# Editing a nanobody against the UPF0235 protein ENU89_01945

The target is the bacterial UPF0235 protein ENU89_01945: MKLRVRVQPGARKDEILGFREGILWVKVSAPPIEGKANGRLIDLLSKRLSIPKSRIRIVRGETSRNKELEIEGLGEDEVFGALGSGDKVS

The starting nanobody, numbered sequentially along its chain: QVQLVESGGGLVQAGGSLRLSCAASGSTSSINAMGWYRQAPGKQRDFLAVINRGGEALYADSVKGRFTISRDNAKNTAYLQMNSLKVEDTAVYYCAAWAVIGGLRIYWGQGTQVTVSS

This is the structural model for those sequences.
Amino acid sequence: MKLRVRVQPGARKDEILGFREGILWVKVSAPPIEGKANGRLIDLLSKRLSIPKSRIRIVRGETSRNKELEIEGLGEDEVFGALGSGDKVS
Amino acid sequence: QVQLVESGGGLVQAGGSLRLSCAASGSTSSINAMGWYRQAPGKQRDFLAVINRGGEALYADSVKGRFTISRDNAKNTAYLQMNSLKVEDTAVYYCAAWAVIGGLRIYWGQGTQVTVSS
Repeated sequence: MKLRVRVQPGARKDEILGFREGILWVKVSAPPIEGKANGRLIDLLSKRLSIPKSRIRIVRGETSRNKELEIEGLGEDEVFGALGSGDKVS
Repeated sequence: QVQLVESGGGLVQAGGSLRLSCAASGSTSSINAMGWYRQAPGKQRDFLAVINRGGEALYADSVKGRFTISRDNAKNTAYLQMNSLKVEDTAVYYCAAWAVIGGLRIYWGQGTQVTVSS
């Protein structure tokens, strides 16, 4: 399935904010430096979805905050169920 | 460590409505989302709807416009409002909960029968 993501790098901690109009909003605890935010994003999603990082690929927006990812081996319902709730910090 | 109890199933005439409820108990703070599936005998389990903690929902195309998922945060309860029911909606309806404790876990209720007669 394809997953659209809006990434905010440079956060104090990783945080999944939830879906807004079909886009997953995510904060990552990595600087906005060449591949580091992307790596952190993939690591976070791999852990939350309980799938290998190799099943998560950035197919568009590698240098953009607005990304399109390919998730292999999961349906849209499974991804939404696993990632749909934001981390409730405030 | 999450328990799910469905209610509200039964017999209904085609064109009618039913409201299913799913009450969650146990480690409810770990629940990321709640959803509804159904399975007719000899068929695969079908996704219907899922709702997250923030109230956003995803629906299967087959039930869009007829079914509405909602939740009551205070009661840890999800609801499925089913309108304009058809004979082909006859199935066992299952509640599901996604919990993230050390990885993804999916908990299931025991199911409630919905029978739609013509």

All structures and binding effects here are model predictions, and experiments might show something different.

## Mutant 1: Glu56Trp, Ala57Phe, Leu58Asn

In the binder's CDR2, Glu56 grazes the target's Phe19, Arg20, Glu21 and Phe80. Ala57 also brushes Phe80, while Leu58 rests against Glu76 and Phe80.

Predicted binding for this mutant shows a large loss relative to the working design, here the starting nanobody. The model cannot place it reliably. Two new aromatics may crowd the site, or polar Asn58 may be poor cover for the target's Phe80.

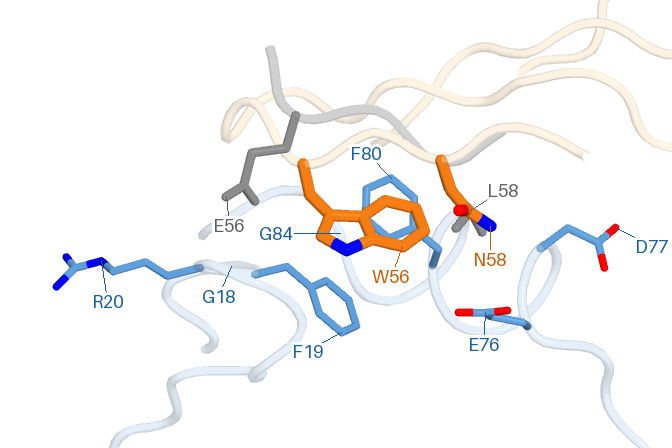
Glu56Trp and Leu58Asn laid onto the earlier pose near the target's Arg20, Glu76 and Phe80, with old side chains gray, new ones orange and target residues blue. Throughout, dashed lines are the polar contacts of just the one model drawn; a bond that most other predictions lack is treated as absent in the text.

## Mutant 2: Asn52Lys, Trp98Tyr, Leu104Phe

Asn52 in CDR2 touches the target's Phe80, Gly84 and Ser85 and hydrogen-bonds to the Gly84 backbone. In CDR3, Trp98 lies on the target's Gly81, and Leu104 meets Ala82 while its backbone bonds to Ser50.

Set against the working design, this mutant is a weaker predicted binder, with no dependable pose. Long, charged lysine may be unable to reproduce asparagine's short-range bond, though the other edits could contribute.

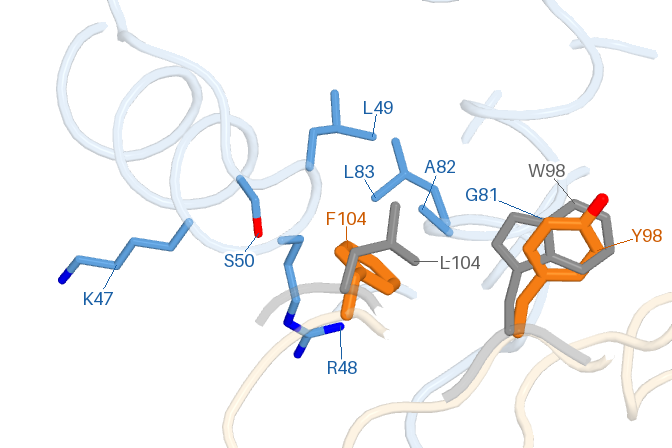
Leu104Phe and Trp98Tyr laid onto the earlier pose beside the target's Ser50, Gly81 and Ala82.

## Mutant 3: Ala57Val, Val100Leu

Ala57 only skims the target's Phe80, and Val100 in CDR3 has no lasting contact.

The predicted effect on binding is neutral, and the working design stays. Val57 still skims Phe80, Leu100 just reaches the target's Arg48, and the binder's Arg53 loses its backbone bond to Ser85. A little extra hydrocarbon at the margins seems to buy little.

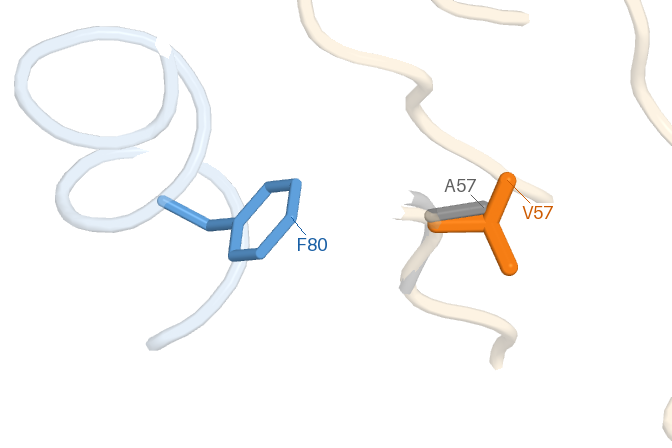
Ala57Val beside the target's Phe80.

## Mutant 4: Glu56Ala, Ala57Thr, Leu58Phe

Glu56 lies loosely by the target's Phe19 to Glu21, Ala57 is near Phe80, and Leu58 covers Glu76 and Phe80.

Modelled binding falls far below that of the working design, and the pose is uncertain. Removing Glu56 takes a negative charge away from the target's Arg20, which could matter, as could the stiffer ring at binder position 58.

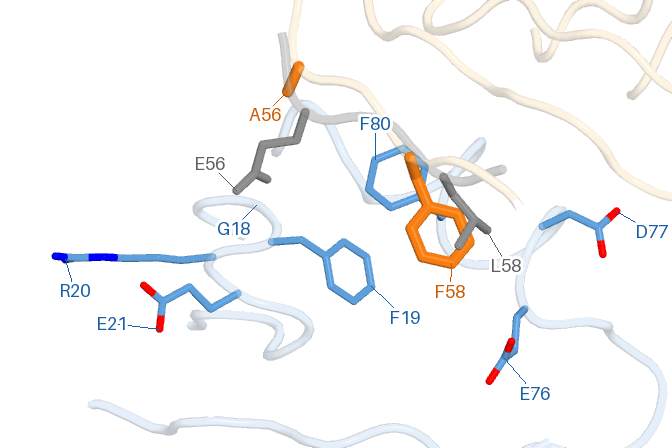
Leu58Phe and Glu56Ala near the target's Arg20, Glu76 and Phe80.

## Mutant 5: Val100Tyr, Leu104Met

In CDR3, Val100 makes no steady contact. Leu104 leans on the target's Ala82 and bonds through its backbone to Ser50.

This mutant is a stronger predicted binder and becomes the working design. Tyr100 lightly touches the target's Arg48. Met104 keeps the Ala82 contact without the Ser50 bond, and the binder's Trp98 now reaches Ala82 too. An aromatic ring suits arginine's flat, charged end, and flexible methionine may help CDR3 settle, but the credit cannot be divided here.

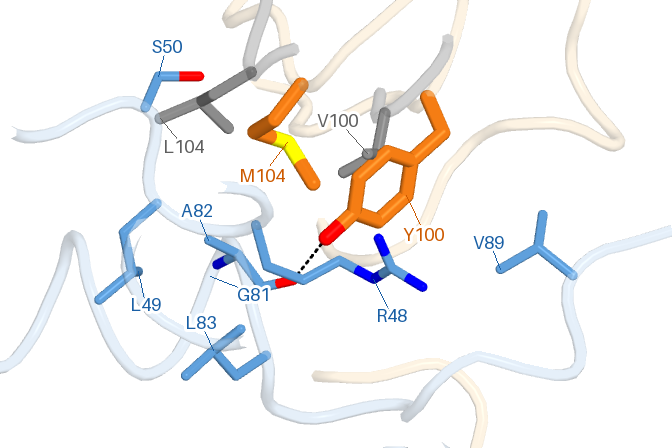
Leu104Met and Val100Tyr near the target's Arg48, Ser50 and Ala82.

## Mutant 6: Ala57Arg, Leu58Gln

Ala57 sits at the edge of the target's Phe80, and Leu58 lies across Glu76 and Phe80.

The predicted effect on binding is strongly negative, and no convincing complex forms. Both new side chains are polar, which plausibly makes them poor neighbors for the target's phenyl ring.

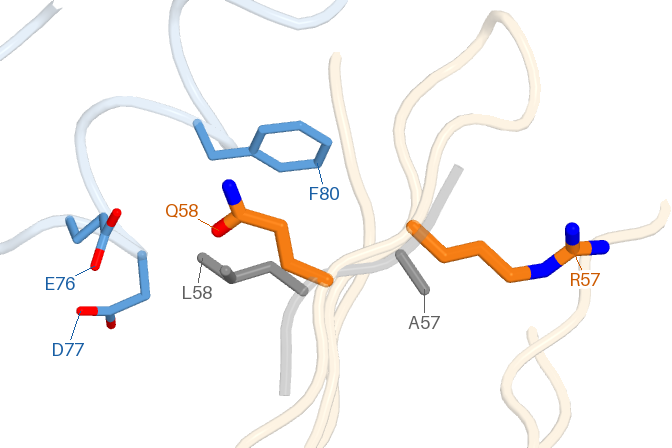
Leu58Gln and Ala57Arg near the target's Glu76, Asp77 and Phe80.

## Mutant 7: Asn32Gly, Asn52Tyr

Asn32 in CDR1 hydrogen-bonds to the backbone of the target's Ala82, and its own backbone bonds to Ser85. Asn52 bonds to the target's Gly84 backbone and touches Phe80 and Ser85.

Predicted binding shows a large loss against the working design, with no reliable placement. Both edits remove small amides that grip exposed backbone where the target's helix ends. Glycine has no side chain for that job, and tyrosine is probably too big.

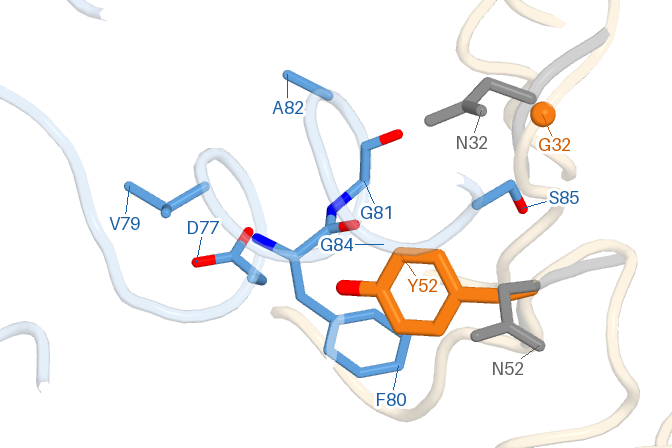
Asn52Tyr and Asn32Gly laid onto the earlier pose near the target's Phe80, Ala82, Gly84 and Ser85.

## Mutant 8: Val50Trp, Asn52Thr, Trp98Gln

The binder's Val50 and Asn52 both contact the target's Phe80, with Asn52 also bonding to Gly84. Trp98 spreads over the target's Glu78, Gly81 and Ala82.

Next to the working design, this mutant is expected to bind far more weakly, and its pose is unresolved. Added bulk at 50, a lost amide at 52 and a lost ring at 98 could each disrupt the fit.

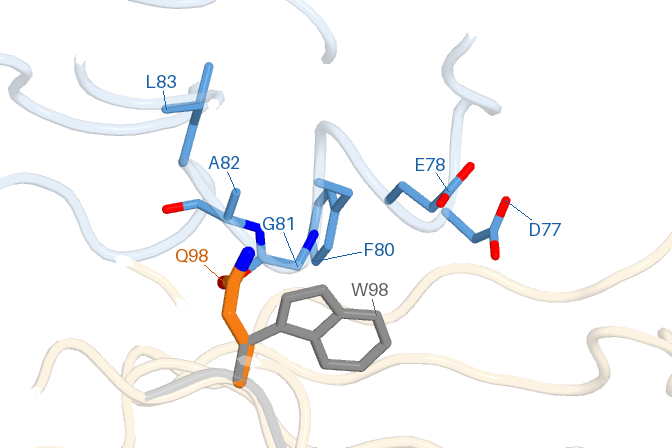
Trp98Gln laid onto the earlier pose by the target's Glu78, Gly81 and Ala82.

## Mutant 9: Arg53Lys, Leu58Phe, Tyr100Trp

Arg53 in CDR2 lies against the target's Ser85 and hydrogen-bonds with it. Leu58 meets the target's Glu76 and Phe80, and Tyr100 grazes Arg48.

The computed effect on binding is negative. Lys53 keeps its backbone bond to the target's Ser85 and reaches Val89, Trp100 presses on Arg48, and the binder's Asn32 gains a bond to Ser85. Phe58, however, trades the target's Phe80 for Asp77. That swap of hydrophobic for acidic surface may outweigh the added contacts.

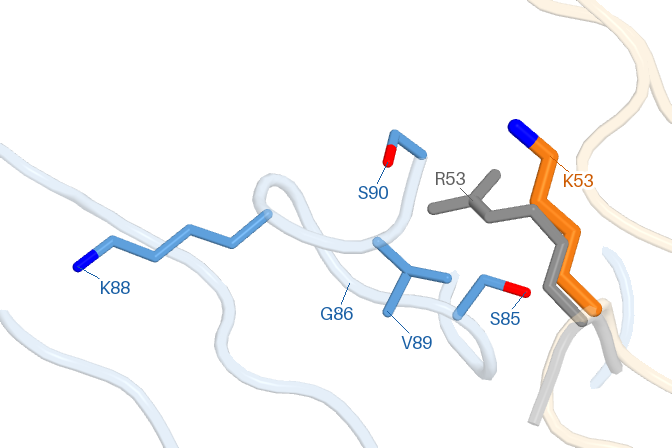
Arg53Lys near the target's Ser85, Lys88 and Val89.

## Mutant 10: Arg53Lys

This time only Arg53 changes, with its hydrogen bonds and close contact to the target's Ser85.

Predicted binding is on a par with the working design, which is retained. Lys53 keeps the backbone bond and touches the target's Ser85 and Val89. Either long, basic side chain seems to serve, which points to Leu58Phe or Tyr100Trp as the cost in mutant 9.

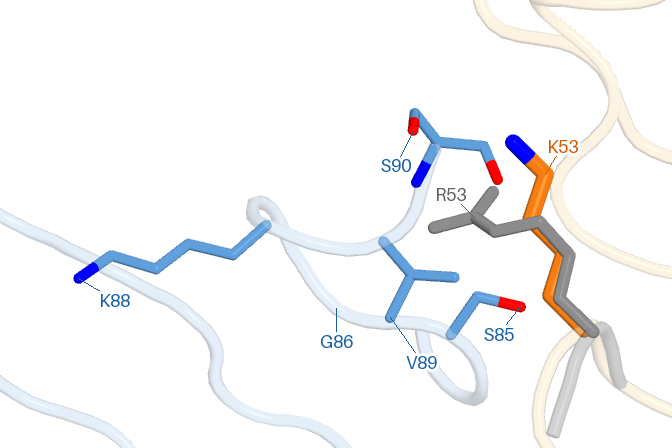
Arg53Lys alone beside the target's Ser85 and Val89.

## Mutant 11: Ala33Gln, Trp98Tyr

Ala33 in CDR1 sits directly on the target's Gly81, which Trp98 also covers, along with Glu78 and Ala82.

This mutant is a much weaker predicted binder than the working design and finds no trustworthy pose. Glycine lets a partner come very close to a helix, so glutamine may have no room. The smaller ring at 98 may add to the loss.

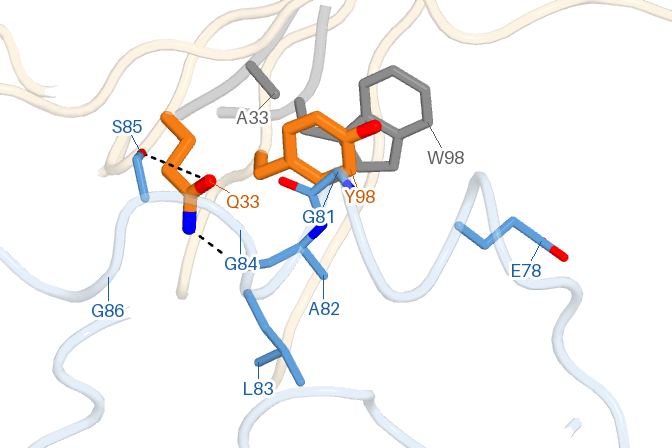
Trp98Tyr and Ala33Gln near the target's Glu78, Gly81 and Ala82.

## Mutant 12: Ser29Asn, Val50His

Ser29 in CDR1 has no stable target contact, while Val50 in CDR2 nestles against the target's Phe80.

The effect on predicted binding is sharply negative, and the placement is doubtful. Val50His is the likelier cause, since it puts a larger, polar ring into a hydrophobic contact, but it is not tested alone.

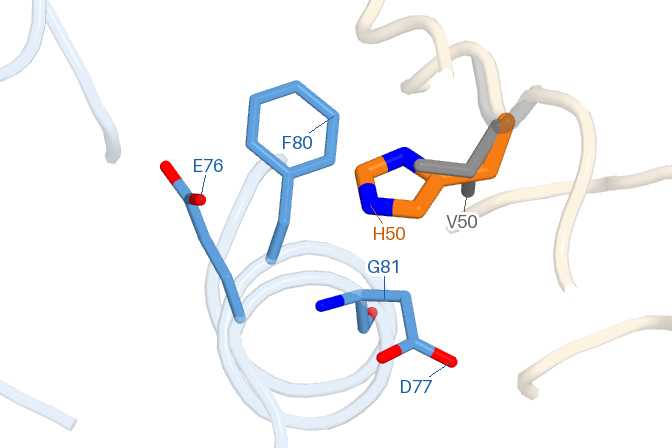
Val50His laid onto the earlier pose near the target's Asp77, Phe80 and Gly81.

## Mutant 13: Ala33Phe

The methyl group of the binder's Ala33 faces the target's Gly81.

Modelled binding shows a large loss from the working design, with no credible pose. This single edit is responsible. A phenyl ring probably holds the binder off the helix, and since polar glutamine also appears in a poor mutant, size looks like the problem.

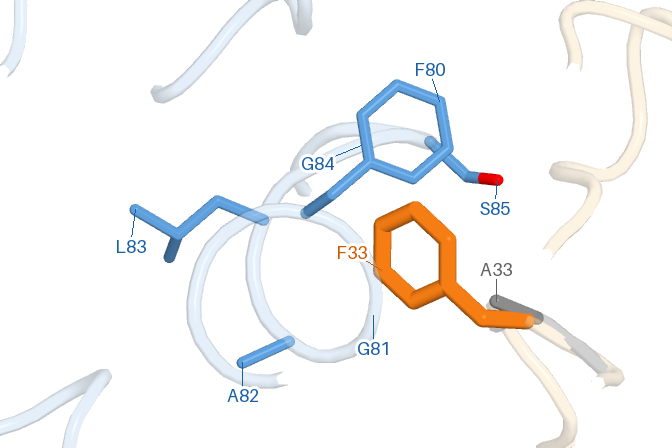
Ala33Phe laid onto the earlier pose near the target's Phe80, Gly81 and Ala82.

## Mutant 14: Ser30Leu, Arg53Asn, Trp98Val

Ser30 in CDR1 makes no persistent contact. Arg53 bonds with the target's Ser85, and Trp98 covers Glu78, Gly81 and Ala82.

Compared with the working design, this mutant is predicted to bind much more weakly, and the model cannot settle on a pose. Valine is probably too small to cover the same stretch of helix, although the other edits may share the blame.

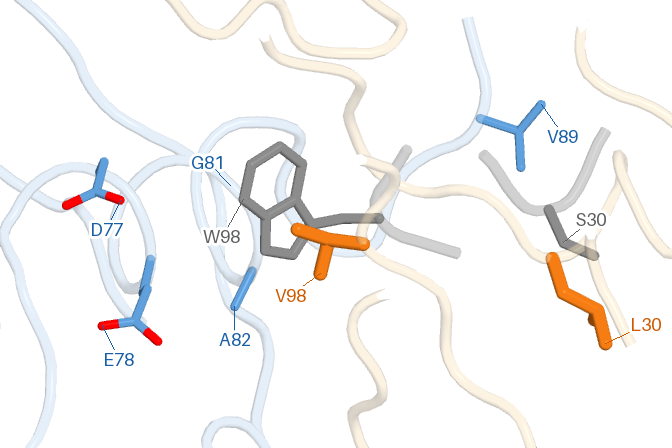
Trp98Val and Ser30Leu with the target's Glu78, Gly81, Ala82 and Val89.

## Mutant 15: Ser29Asp, Ala33Gly, Trp98Tyr

Ser29 has no regular partner, Ala33 touches the target's Gly81, and Trp98 spans Glu78, Gly81 and Ala82.

The predicted effect on binding is positive, and this becomes the working design. Gly33 forms a backbone-to-backbone hydrogen bond with the target's Gly81, Asp29 brushes Val89 and Ser90, and Tyr98 keeps tryptophan's partners. Removing the methyl at 33 plausibly lets the two backbones meet, though that edit is not isolated.

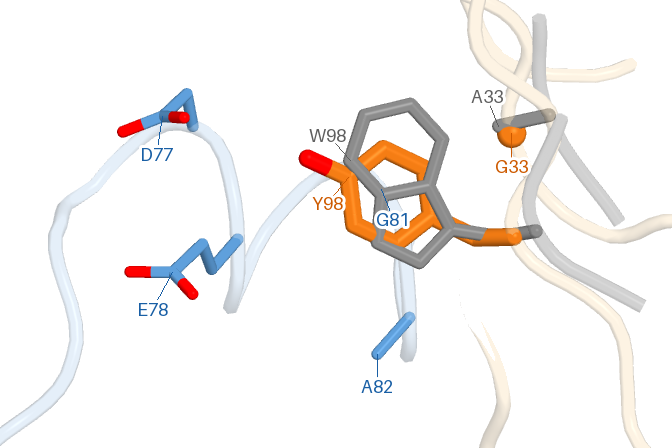
Trp98Tyr and Ala33Gly near the target's Glu78, Gly81 and Ala82.

## Mutant 16: Tyr98Trp

Tyr98 lies over the target's Glu78, Gly81 and Ala82, and this edit restores the original residue.

Predicted binding shows a gain, so this mutant is the new working design, keeping Asp29 and Gly33. Trp98 touches the same residues, and the binder's framework Tyr37 loses its snug contact with the target's Asp77. The contacts alone do not explain the gain, but the broader indole may cover the helix better. Mutant 15 therefore seems to improve despite its tyrosine.

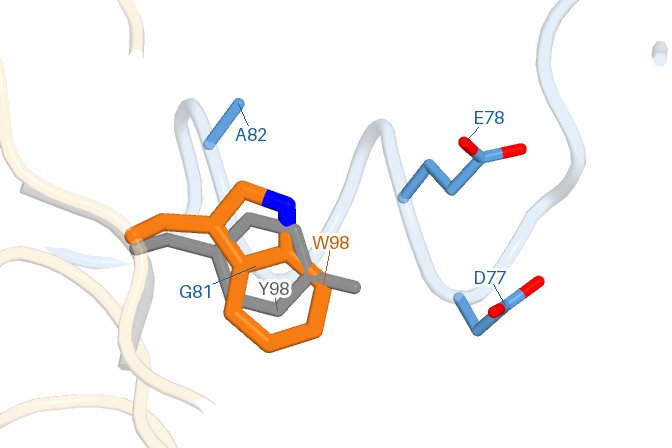
Tyr98Trp beside the target's Asp77, Glu78, Gly81 and Ala82.

## Mutant 17: Tyr100Ser

In the working design, Tyr100 now rests firmly against the target's Arg48.

This mutant is a far weaker predicted binder. Ser100 has no steady contact, and the binder's Asn32 loses its contact with the target's Leu83 and its bonds to the Gly84 and Ser85 backbone. The ring on Arg48 may therefore also steady the way CDR1 sits.

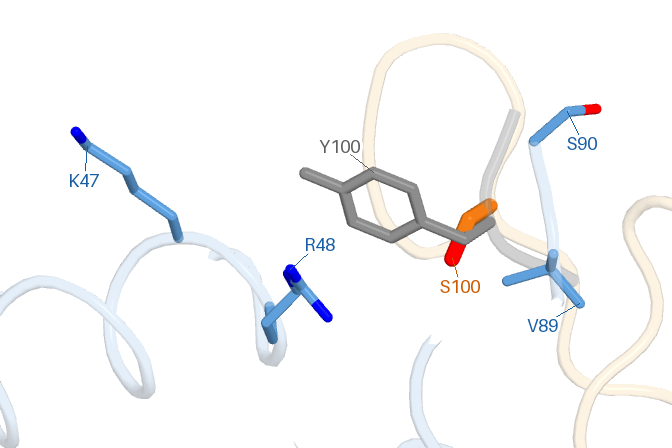
Tyr100Ser near the target's Lys47 and Arg48.

## Mutant 18: Leu58Phe, Met104Tyr

In the working design, Leu58 contacts the target's Glu76. Met104 lies on Ala82, with its backbone bonded to the target's Ser50.

The computed effect on binding is strongly negative, so neither edit is kept. Phe58 touches the target's Glu76 and Asp77. Tyr104 stays on Ala82 but lacks the Ser50 bond, and the binder's Tyr100 loses its hold on Arg48. A rigid ring at 104 may shift CDR3, though Phe58 also appears only in mutants that fare worse.

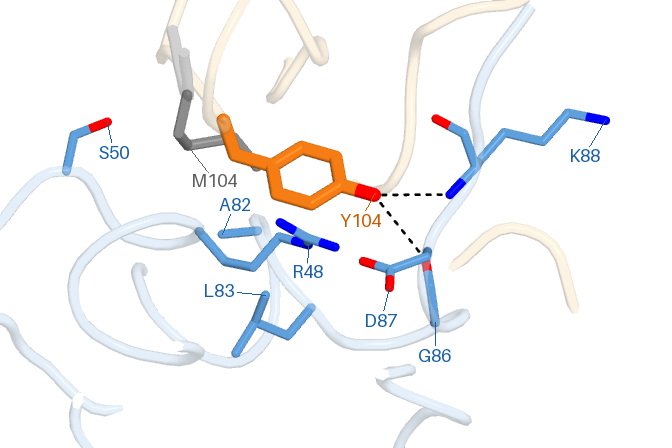
Met104Tyr near the target's Arg48, Ser50 and Ala82.

## What the target wants

The best design is mutant 16, which carries Ser29Asp, Ala33Gly, Val100Tyr and Leu104Met. Its modelled interface is confident, and its predicted binding is far better than at the start.

Its sequence: QVQLVESGGGLVQAGGSLRLSCAASGSTDSINGMGWYRQAPGKQRDFLAVINRGGEALYADSVKGRFTISRDNAKNTAYLQMNSLKVEDTAVYYCAAWAYIGGMRIYWGQGTQVTVSS

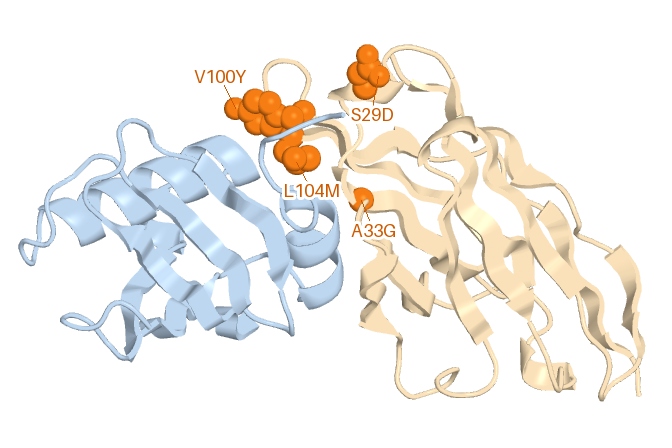
The whole final complex, with the target pale blue, the binder pale orange and side chains that differ from the start as orange spheres.

The predictions favor a close fit along the target's helix from Glu76 to Leu83. Opposite its Gly81, the binder wants minimal bulk at 33, where glycine allows a backbone bond, and a broad aromatic at 98, where tryptophan beats tyrosine. The binder's Val50 and Leu58 offer modest aliphatic surfaces to Phe80 and Glu76, while its framework Tyr37 and Phe47 meet Asp77.

Where the helix runs into a loop, the predictions favor keeping the binder's Asn32 and Asn52, small amides that bond to exposed target backbone. Binder position 53 accepts arginine or lysine beside Ser85, and Glu56 ends up against the target's Arg20 and Phe80, bonded to the Glu21 backbone. In CDR3, the favored pairing is tyrosine at 100 against the target's Arg48 and flexible methionine at 104 against Ala82.

The clearest things to avoid are bulk at binder position 33 and loss of the ring at 100. The predictions also disfavor replacing Asn32, Val50, Asn52 or Leu58, a non-aromatic residue at 98 and an aromatic at 104, though that evidence comes only from combined edits.